Side-chain choices in a minibinder against the cAMP receptor protein

The starting design is a 67-residue minibinder with two helices, modelled against the bacterial cAMP receptor protein. Its first helix lies along a mostly helical surface of the target and makes most of the contacts, while the second contributes a few more. All structures and binding effects described here come from computation, and none has been measured.

Target sequence: MSIMEASPTRESDLFKGVSQRVISEIGKSSEEVSFKKDAVIFRADEDAHYLYVLVEGEVDIVVLEKENMHFKVIRPGEIFGWSALVEPYTYSAMARCVAGVKAIRIARDSIENAVKRHPDEGLIIYKHLMGIIAQRLRNAYQYIYRQK

Starting binder sequence: MEEEEDREIEIFAVWADKQVYIVFLVFYKRVEKRIKNPEKRKEVEKEIKRFERYIKRKEEKLKKLLQ

The two are predicted to dock like this:
């Protein structure tokens, strides 16, 4: 059983409805990684080679530090770092650990190869990602209007 | 001024909407030619056209707001 078949990954926001076969294929090149409190997983403008599925802990996504625009990643299965899948493949925010963090690190190429080989399931993955992106935009609007 | 802040917020919102739909377009184009089921491919093509129209509309709105 691969680390991708563990409950937080299988039930993740990105992989719901995707077959175990495709999840296992992605998992062969995925890795569980650990970070200590206050570690920075990635910074804005860095080359984005990986996306992450939260397993345990809490990550703060700092979009605009001066404007105090932050988003929390706290639920097992939540995705962060999805800029790795979108040109120009650079992170748009900093990811900082609020507590000790365990996450599954997934290479961009693993997702792209799975999409090429399994386009119907690739569409499922992309539809989930579109929903995540749309919700982040709506949350940003609500945050901006509250600051008025 | 509050009116200047509202204008800047609107410009950001329109730009952000546009950027999000550009991402949606890219995702759908990556799968379009690989989907073999004709009905599903046609639905993907329809969504691609919808995204393109949305992006064009936002580009036009940005031009007006920046003038």
């Amino acid at each position: 059983m691969s680390i991708m078949e563990a409950s937080p990954t299988r039930e993740s926001d990105l992989f719901k409805g995707v077959s175990q076969r495709v999840i296992s294929e992605i998992g062969k090149s995925s890795e569980e990684v650990s970070f200590k409190k206050d570690a920075v997983i990635f910074r804005a403008d860095e080359d984005a080679h990986y996306l992450y599925v939260l397993v345990e802990g809490e990550v703060d996504i700092v979009v605009l530090e001066k404007e105090n625009m932050h988003f929390k990643v706290i639920r097992p299965g939540e995705i962060f770092g999805w800029s790795a899948l979108v040109e120009p493949y650079t992170y748009s925010a900093m990811a900082r650990c609020v507590a000790g963090v365990k996450a599954i690190r997934i290479a961009r190429d693993s997702i792209e190869n799975a999409v090429k080989r399994h386009p119907d399931e690739g569409l499922i993955i992309y539809k989930h990602l579109m929903g995540i992106i749309a919700q982040r935009l709506r949350n940003a609007y609500q945050y901006i209007y509250r600051q008025k | 001024m509050e009116e200047e802040e509202d204008r800047e917020i609107e410009i950001f919102a329109v730009w952000a909407d546009k950027q999000v739909y550009i991402v949606f377009l890219v995702f759908y184009k990556r799968v379009e030619k690989r989907i073999k089921n004709p009905e599903k491919r046609k639905e993907v093509e329809k969504e691609i056209k919808r995204f393109e129209r949305y992006i064009k509309r936002k580009e036009e709105k940005l031009k007006k707001l920046l003038q």

In the middle of the first helix, binder residues V20, F24, F27 and Y28 cover a largely nonpolar stretch of the target that includes L123, Y126, M130, I133 and L137. Binder R30 adds hydrogen bonds beside it. Salt bridges flank this core, from binder D6 to target K148 and from binder K40 to target D120. Throughout, residues numbered up to 67 are the binder's and higher numbers are the target's. Each mutant is made from, and compared with, the best design so far, called the parent sequence.

The first mutant combines Y28M, R30M and K40L, and it scores far below the parent sequence. In the parent, Y28 rests on target L123 and M130, while R30 hydrogen-bonds to Y89, Y126 and the backbone of L85. Methionine cannot replace arginine as a donor, and leucine cannot pair with D120. The mutant has no reliable placement on the target, so these losses are plausible causes only.

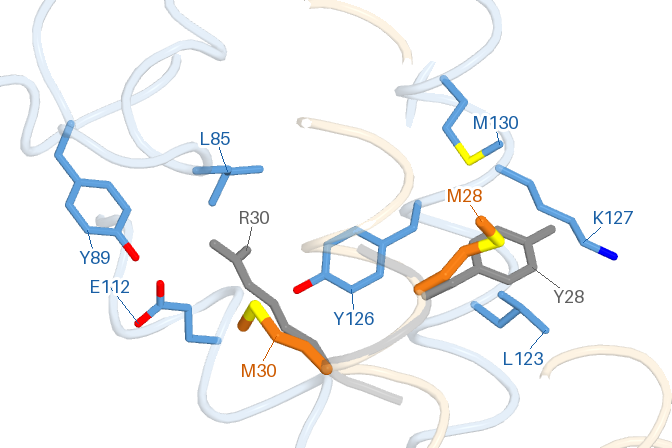
R30M and Y28M laid onto the parent's pose near target L85, Y89, L123, Y126 and M130, with old side chains gray, new ones orange and target residues blue. Only one of the repeated predictions is pictured each time, with dashes for its possible hydrogen bonds; the text follows the consensus of the predictions, so the two can differ.

With E5R and A16V, both in the first helix, predicted affinity falls. Position 5 only grazes target K148 with either charge. Valine at 16 packs against L137, which alanine hardly reaches, so the contacts do not explain the decline.

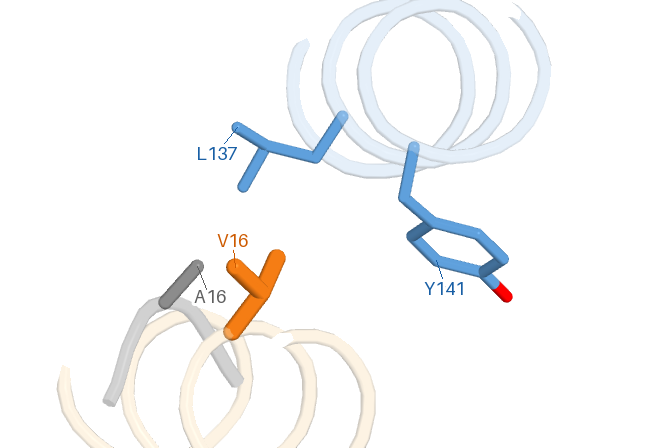
A16V beside target L137 and Y141.

The combination D17M, F27G and K40H is predicted to be severely damaging. The parent's F27 ring lies against target V86, Y126, L129, M130 and I133. Glycine removes that ring and tends to destabilize helices, and histidine is a poor salt-bridge partner for D120. Either could matter, as could the change at 17, but no dependable complex emerges to inspect.

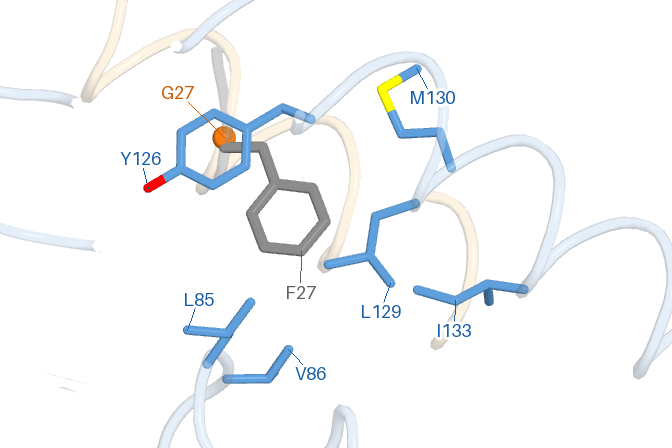
F27G, superimposed on the parent's pose, among target V86, Y126, L129, M130 and I133.

V44A, a single substitution in the second helix, is predicted to bind worse. Valine makes only glancing contact with target L123, yet shortening it leaves the binding mode uncertain. Its branched side chain may help fill the space where the two binder helices meet the target.

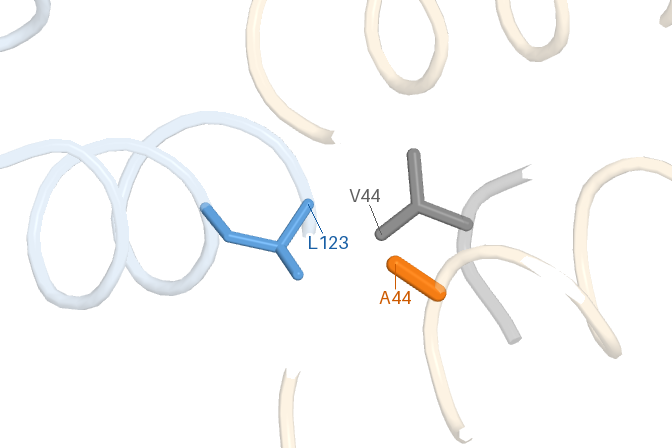
V44A next to target L123.

F27K together with Y28F scores below the parent sequence. The first substitution puts a charged, flexible chain where a ring covered nonpolar target residues, and the second removes the hydroxyl from the side chain resting on L123 and M130. The mutant cannot be placed with confidence, and the two effects cannot be separated.

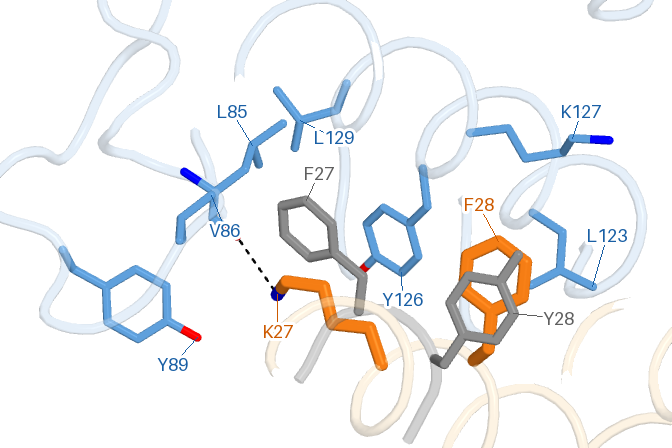
F27K and Y28F with target L85, V86, L123, Y126 and L129.

When I55A is introduced, predicted affinity falls sharply. I55, in the second helix, has no persistent contact with the target, but the mutant loses a well-defined bound position. A reasonable inference is that isoleucine supports the binder's own fold, which holds the contact residues in place.

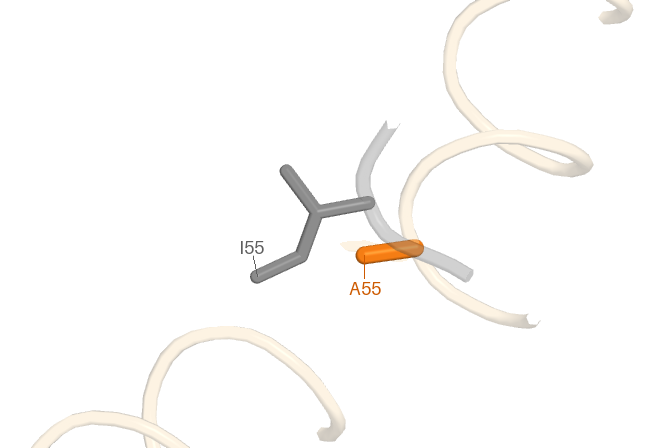
I55A, with no target residue near enough to be drawn.

Pairing A13F with F27K is predicted to be advantageous, and this mutant becomes the parent sequence. Alanine at 13 touched only target Y141, with a backbone hydrogen bond, whereas phenylalanine spreads across L137, A140, Y141 and I144. K27 gives up most of the old ring's packing but stays against Y126 and hydrogen-bonds to the backbone of L85. Lysine suits that double role, having a nonpolar stem and a donor at its tip.

Neighboring contacts shift too. Binder I9 gains target Y141, Y21 gains M130 and F24 gains Y126, while V20 loses L137, V23 loses V86 and Y28 loses M130. Since F27K fared worse alongside Y28F, the new ring at 13 is a tempting explanation, but neither substitution is tested alone.

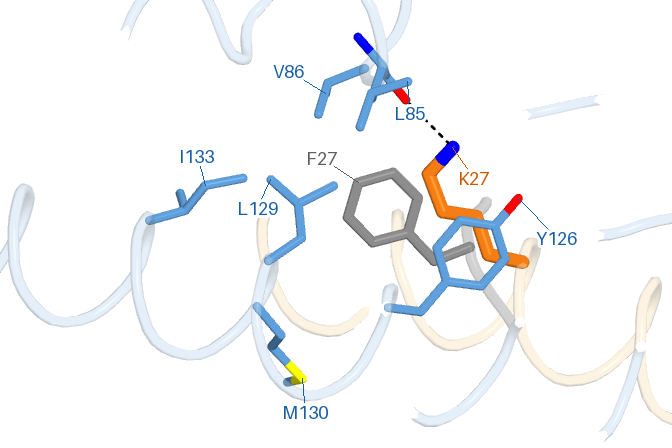
F27K among target L85, V86, Y126, L129, M130 and I133.

The mutant carrying Y21H, K27Q and K40R is predicted to bind far worse than this new parent. Histidine offers target M130 a smaller, more polar ring, and glutamine may be too short to reach the L85 backbone as lysine does. K40 hardly touches D120 in this parent. Without a trustworthy model of the complex, these readings remain tentative.

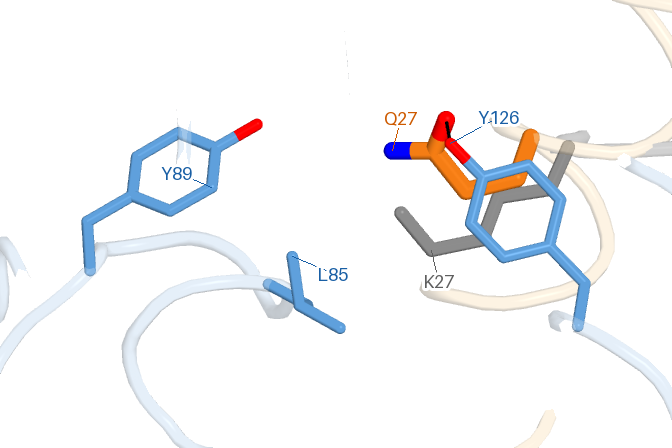
K27Q near target L85, Y89 and Y126.

D6K, near the start of the first helix, is predicted to be tolerated, with no clear gain, so the parent stays. The salt bridge to target K148 disappears and the lysine lies against Y145. Meanwhile binder M1 meets K148 and K40 pairs with D120 again, which may offset the loss.

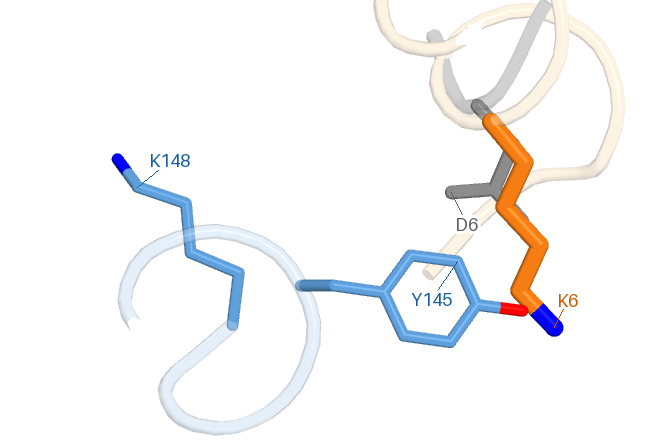
D6K beside target Y145 and K148.

V20T and F51Q together make predicted affinity fall steeply. In the parent, V20 sits on target I133, and F51 reaches from the second helix to M130. Both substitutions bring polar groups to nonpolar contacts, where shedding water is costly unless a hydrogen-bond partner is available. That probably contributes, although the mutant's placement is unresolved.

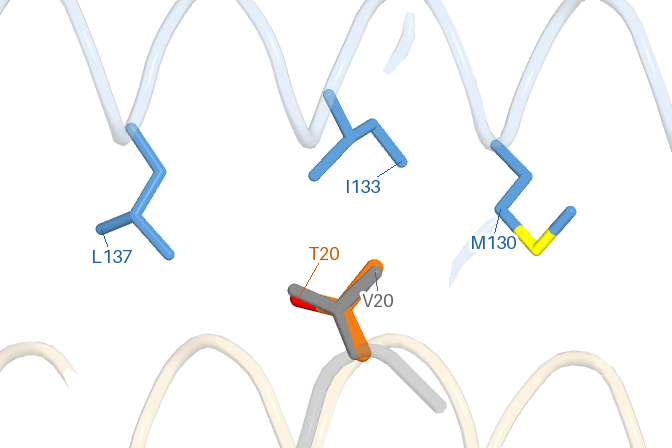
V20T with target M130, I133 and L137.

The set I9A, K27N and Y28H scores far below the parent sequence and yields no convincing bound arrangement. All three shorten a contacting side chain: I9 lies on target Y141 and I144, K27 reaches L85 and Y126, and Y28 covers L123. The damage may therefore be spread along the helix.

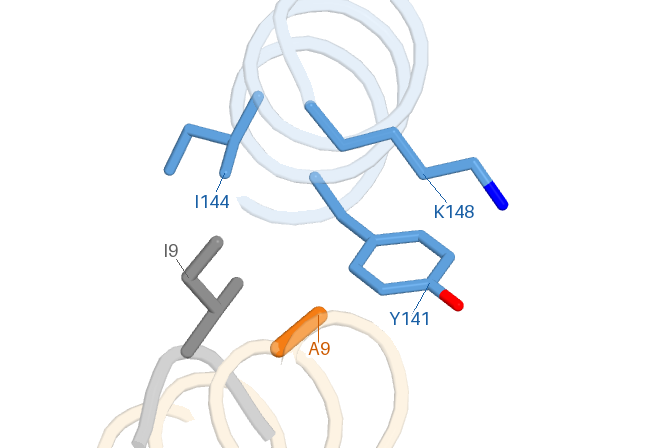
I9A near target Y141, I144 and K148.

With D17F alone, predicted affinity rises, and the substitution is carried forward. Aspartate only brushed target L137, but phenylalanine packs against A134, L137 and R138. Here the gain can be assigned to one position. The likely reason is that a ring, one helical turn from binder F13, extends the nonpolar face over a surface poorly suited to a carboxylate. Even arginine offers such a ring a hydrocarbon stem to lie on. The salt bridge from binder K40 to target D120 also returns.

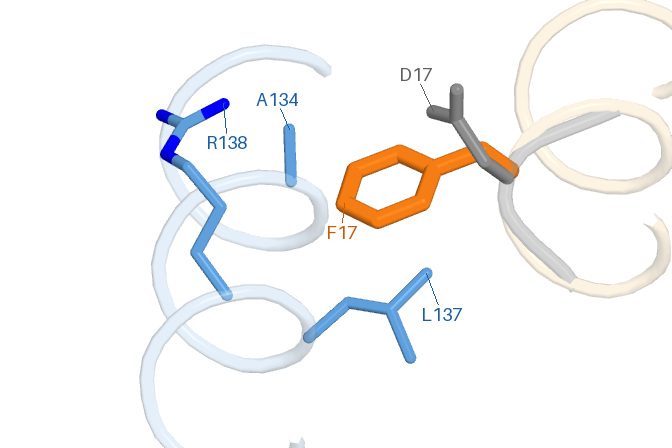
D17F beside target A134, L137 and R138.

I35L combined with K40Y is predicted to be damaging. In the loop between the binder's helices, leucine keeps the contact with target P119 and adds D120. Tyrosine at 40 still touches D120 but cannot form the salt bridge, and binder F17 loses R138. These losses may outweigh the added loop contact.

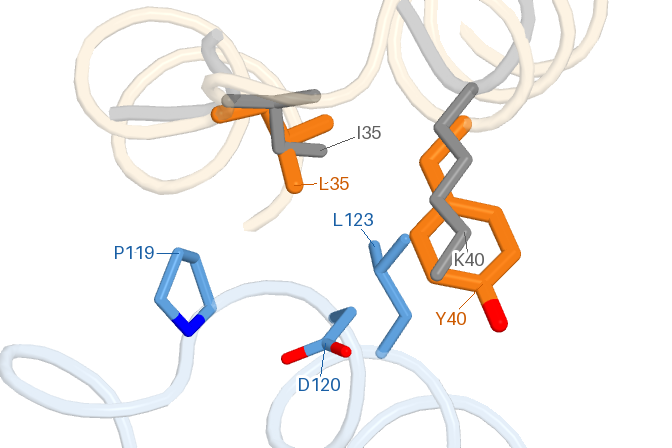
I35L and K40Y with target P119, D120 and L123.

D6K, now made in the parent containing F17, leaves predicted affinity about level and is not kept. The lysine sits near target K148, replacing an attraction with a pairing of like charges, while binder M1 gains contact with K148. Water may screen the repulsion at this end of the interface.

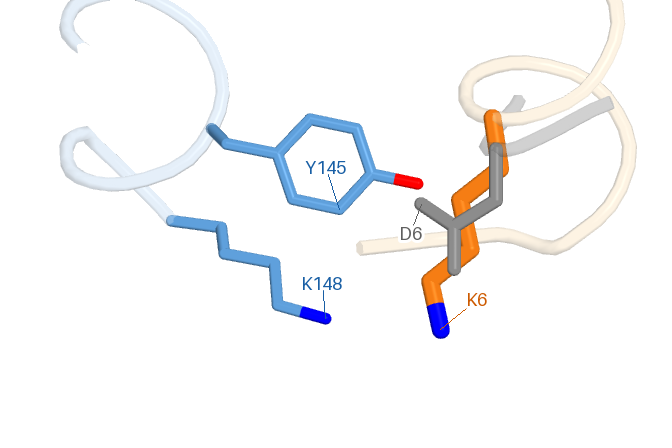
D6K with target Y145 and K148.

The mutant with D6F, V20Y and Y21L is predicted to bind much worse. It removes the charge that pairs with target K148, puts a bulky ring where valine fits against I133, and takes away the ring on M130. Because position 6 tolerates even charge reversal, suspicion falls more on 20 and 21, though there is no reliable pose to confirm it.

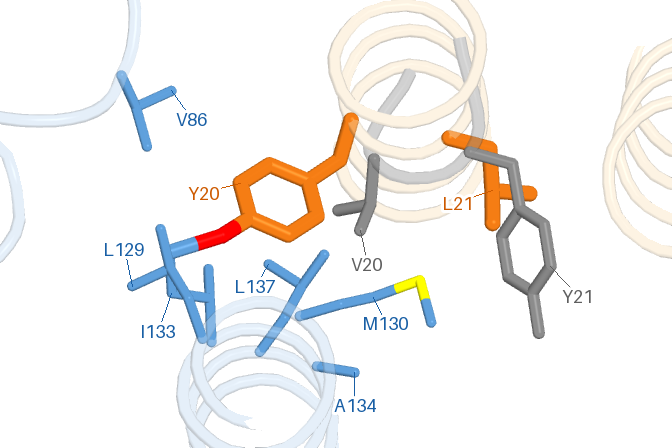
V20Y and Y21L among target V86, M130, I133, A134 and L137.

F12Y, V26R and I35L together score above the parent sequence, and all three are retained. Valine at 26 had no lasting target contact, whereas the longer, positive arginine forms a salt bridge with E87 in a target loop. L35 again adds D120 to its contact with P119, and position 12 makes no steady contact with either ring. The new charge pair is a plausible source of the gain, but it is not isolated. I35L has now appeared in both a lower-scoring and a higher-scoring mutant, so its own effect remains unknown.

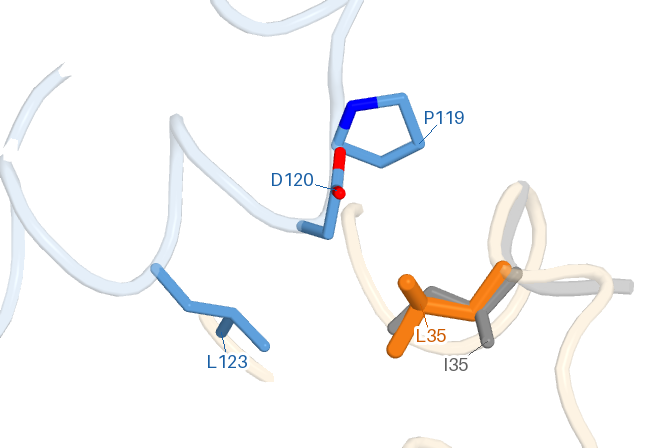
I35L near target P119, D120 and L123.

Q19M, Y28F and E47M are predicted to be tolerated as a group, scoring about the same, and the parent is unchanged. F28 keeps target L123 and adds Y126 and K127. M47 also reaches K127 from the second helix, while position 19 stays out of steady contact. Extra contacts evidently do not guarantee higher predicted affinity.

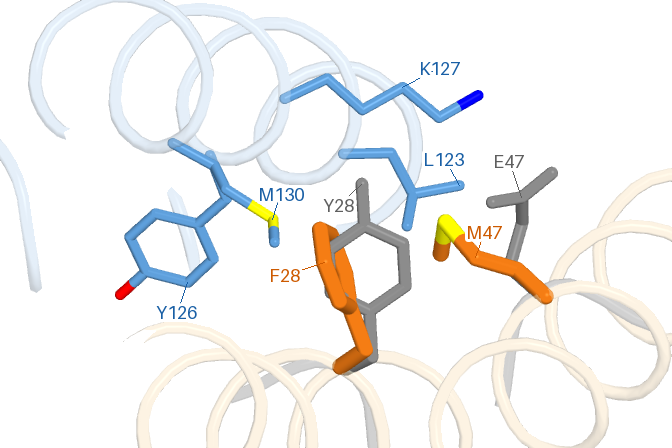
Y28F and E47M with target L123, Y126, K127 and M130.

Made in the current parent, D6K again has little effect on predicted binding and is not adopted. The salt bridge to target K148 gives way to packing of binder K6 and M1 on Y145. Similar results in three backgrounds suggest that this salt bridge is replaceable.

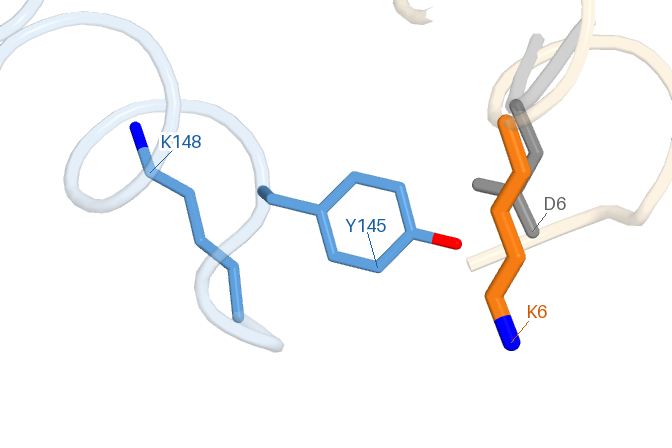
D6K next to target Y145 and K148.

The best design overall carries F12Y, A13F, D17F, V26R, F27K and I35L. It is predicted to bind far better than the starting design, and its interface is modelled with confidence.

Final binder sequence: MEEEEDREIEIYFVWAFKQVYIVFLRKYKRVEKRLKNPEKRKEVEKEIKRFERYIKRKEEKLKKLLQ

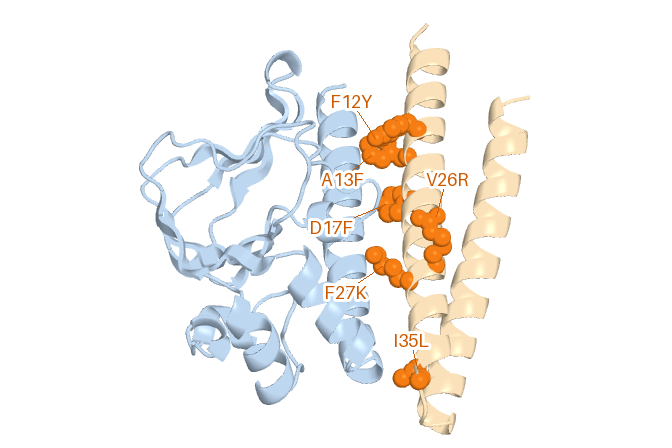
The whole final complex, with the target pale blue, the binder pale orange and side chains that differ from the start as orange spheres.

For this target, the predictions favor a long nonpolar face on the binder's first helix. I9, F13 and F17 cover the target from A134 to I144, with the clearest evidence for an aromatic ring at 17. A compact V20 meets target I133, aromatic Y21, F24 and F51 gather around M130, and Y28 and V31 cover L123. Beside this face, the favored design uses long, positive side chains, with K27 reaching the target's L85 backbone and R26 reaching E87, although both arrived with other substitutions. Binder position 6 accepts either aspartate or lysine.

The predictions argue against trimming binder V44 or I55 to alanine, even though they touch the target little or not at all. On the weaker evidence of combined substitutions, they also discourage polar replacements at 20 and 51, a bulky ring at 20, shorter side chains at 9, 21 and 27, and replacing the lysine at 40.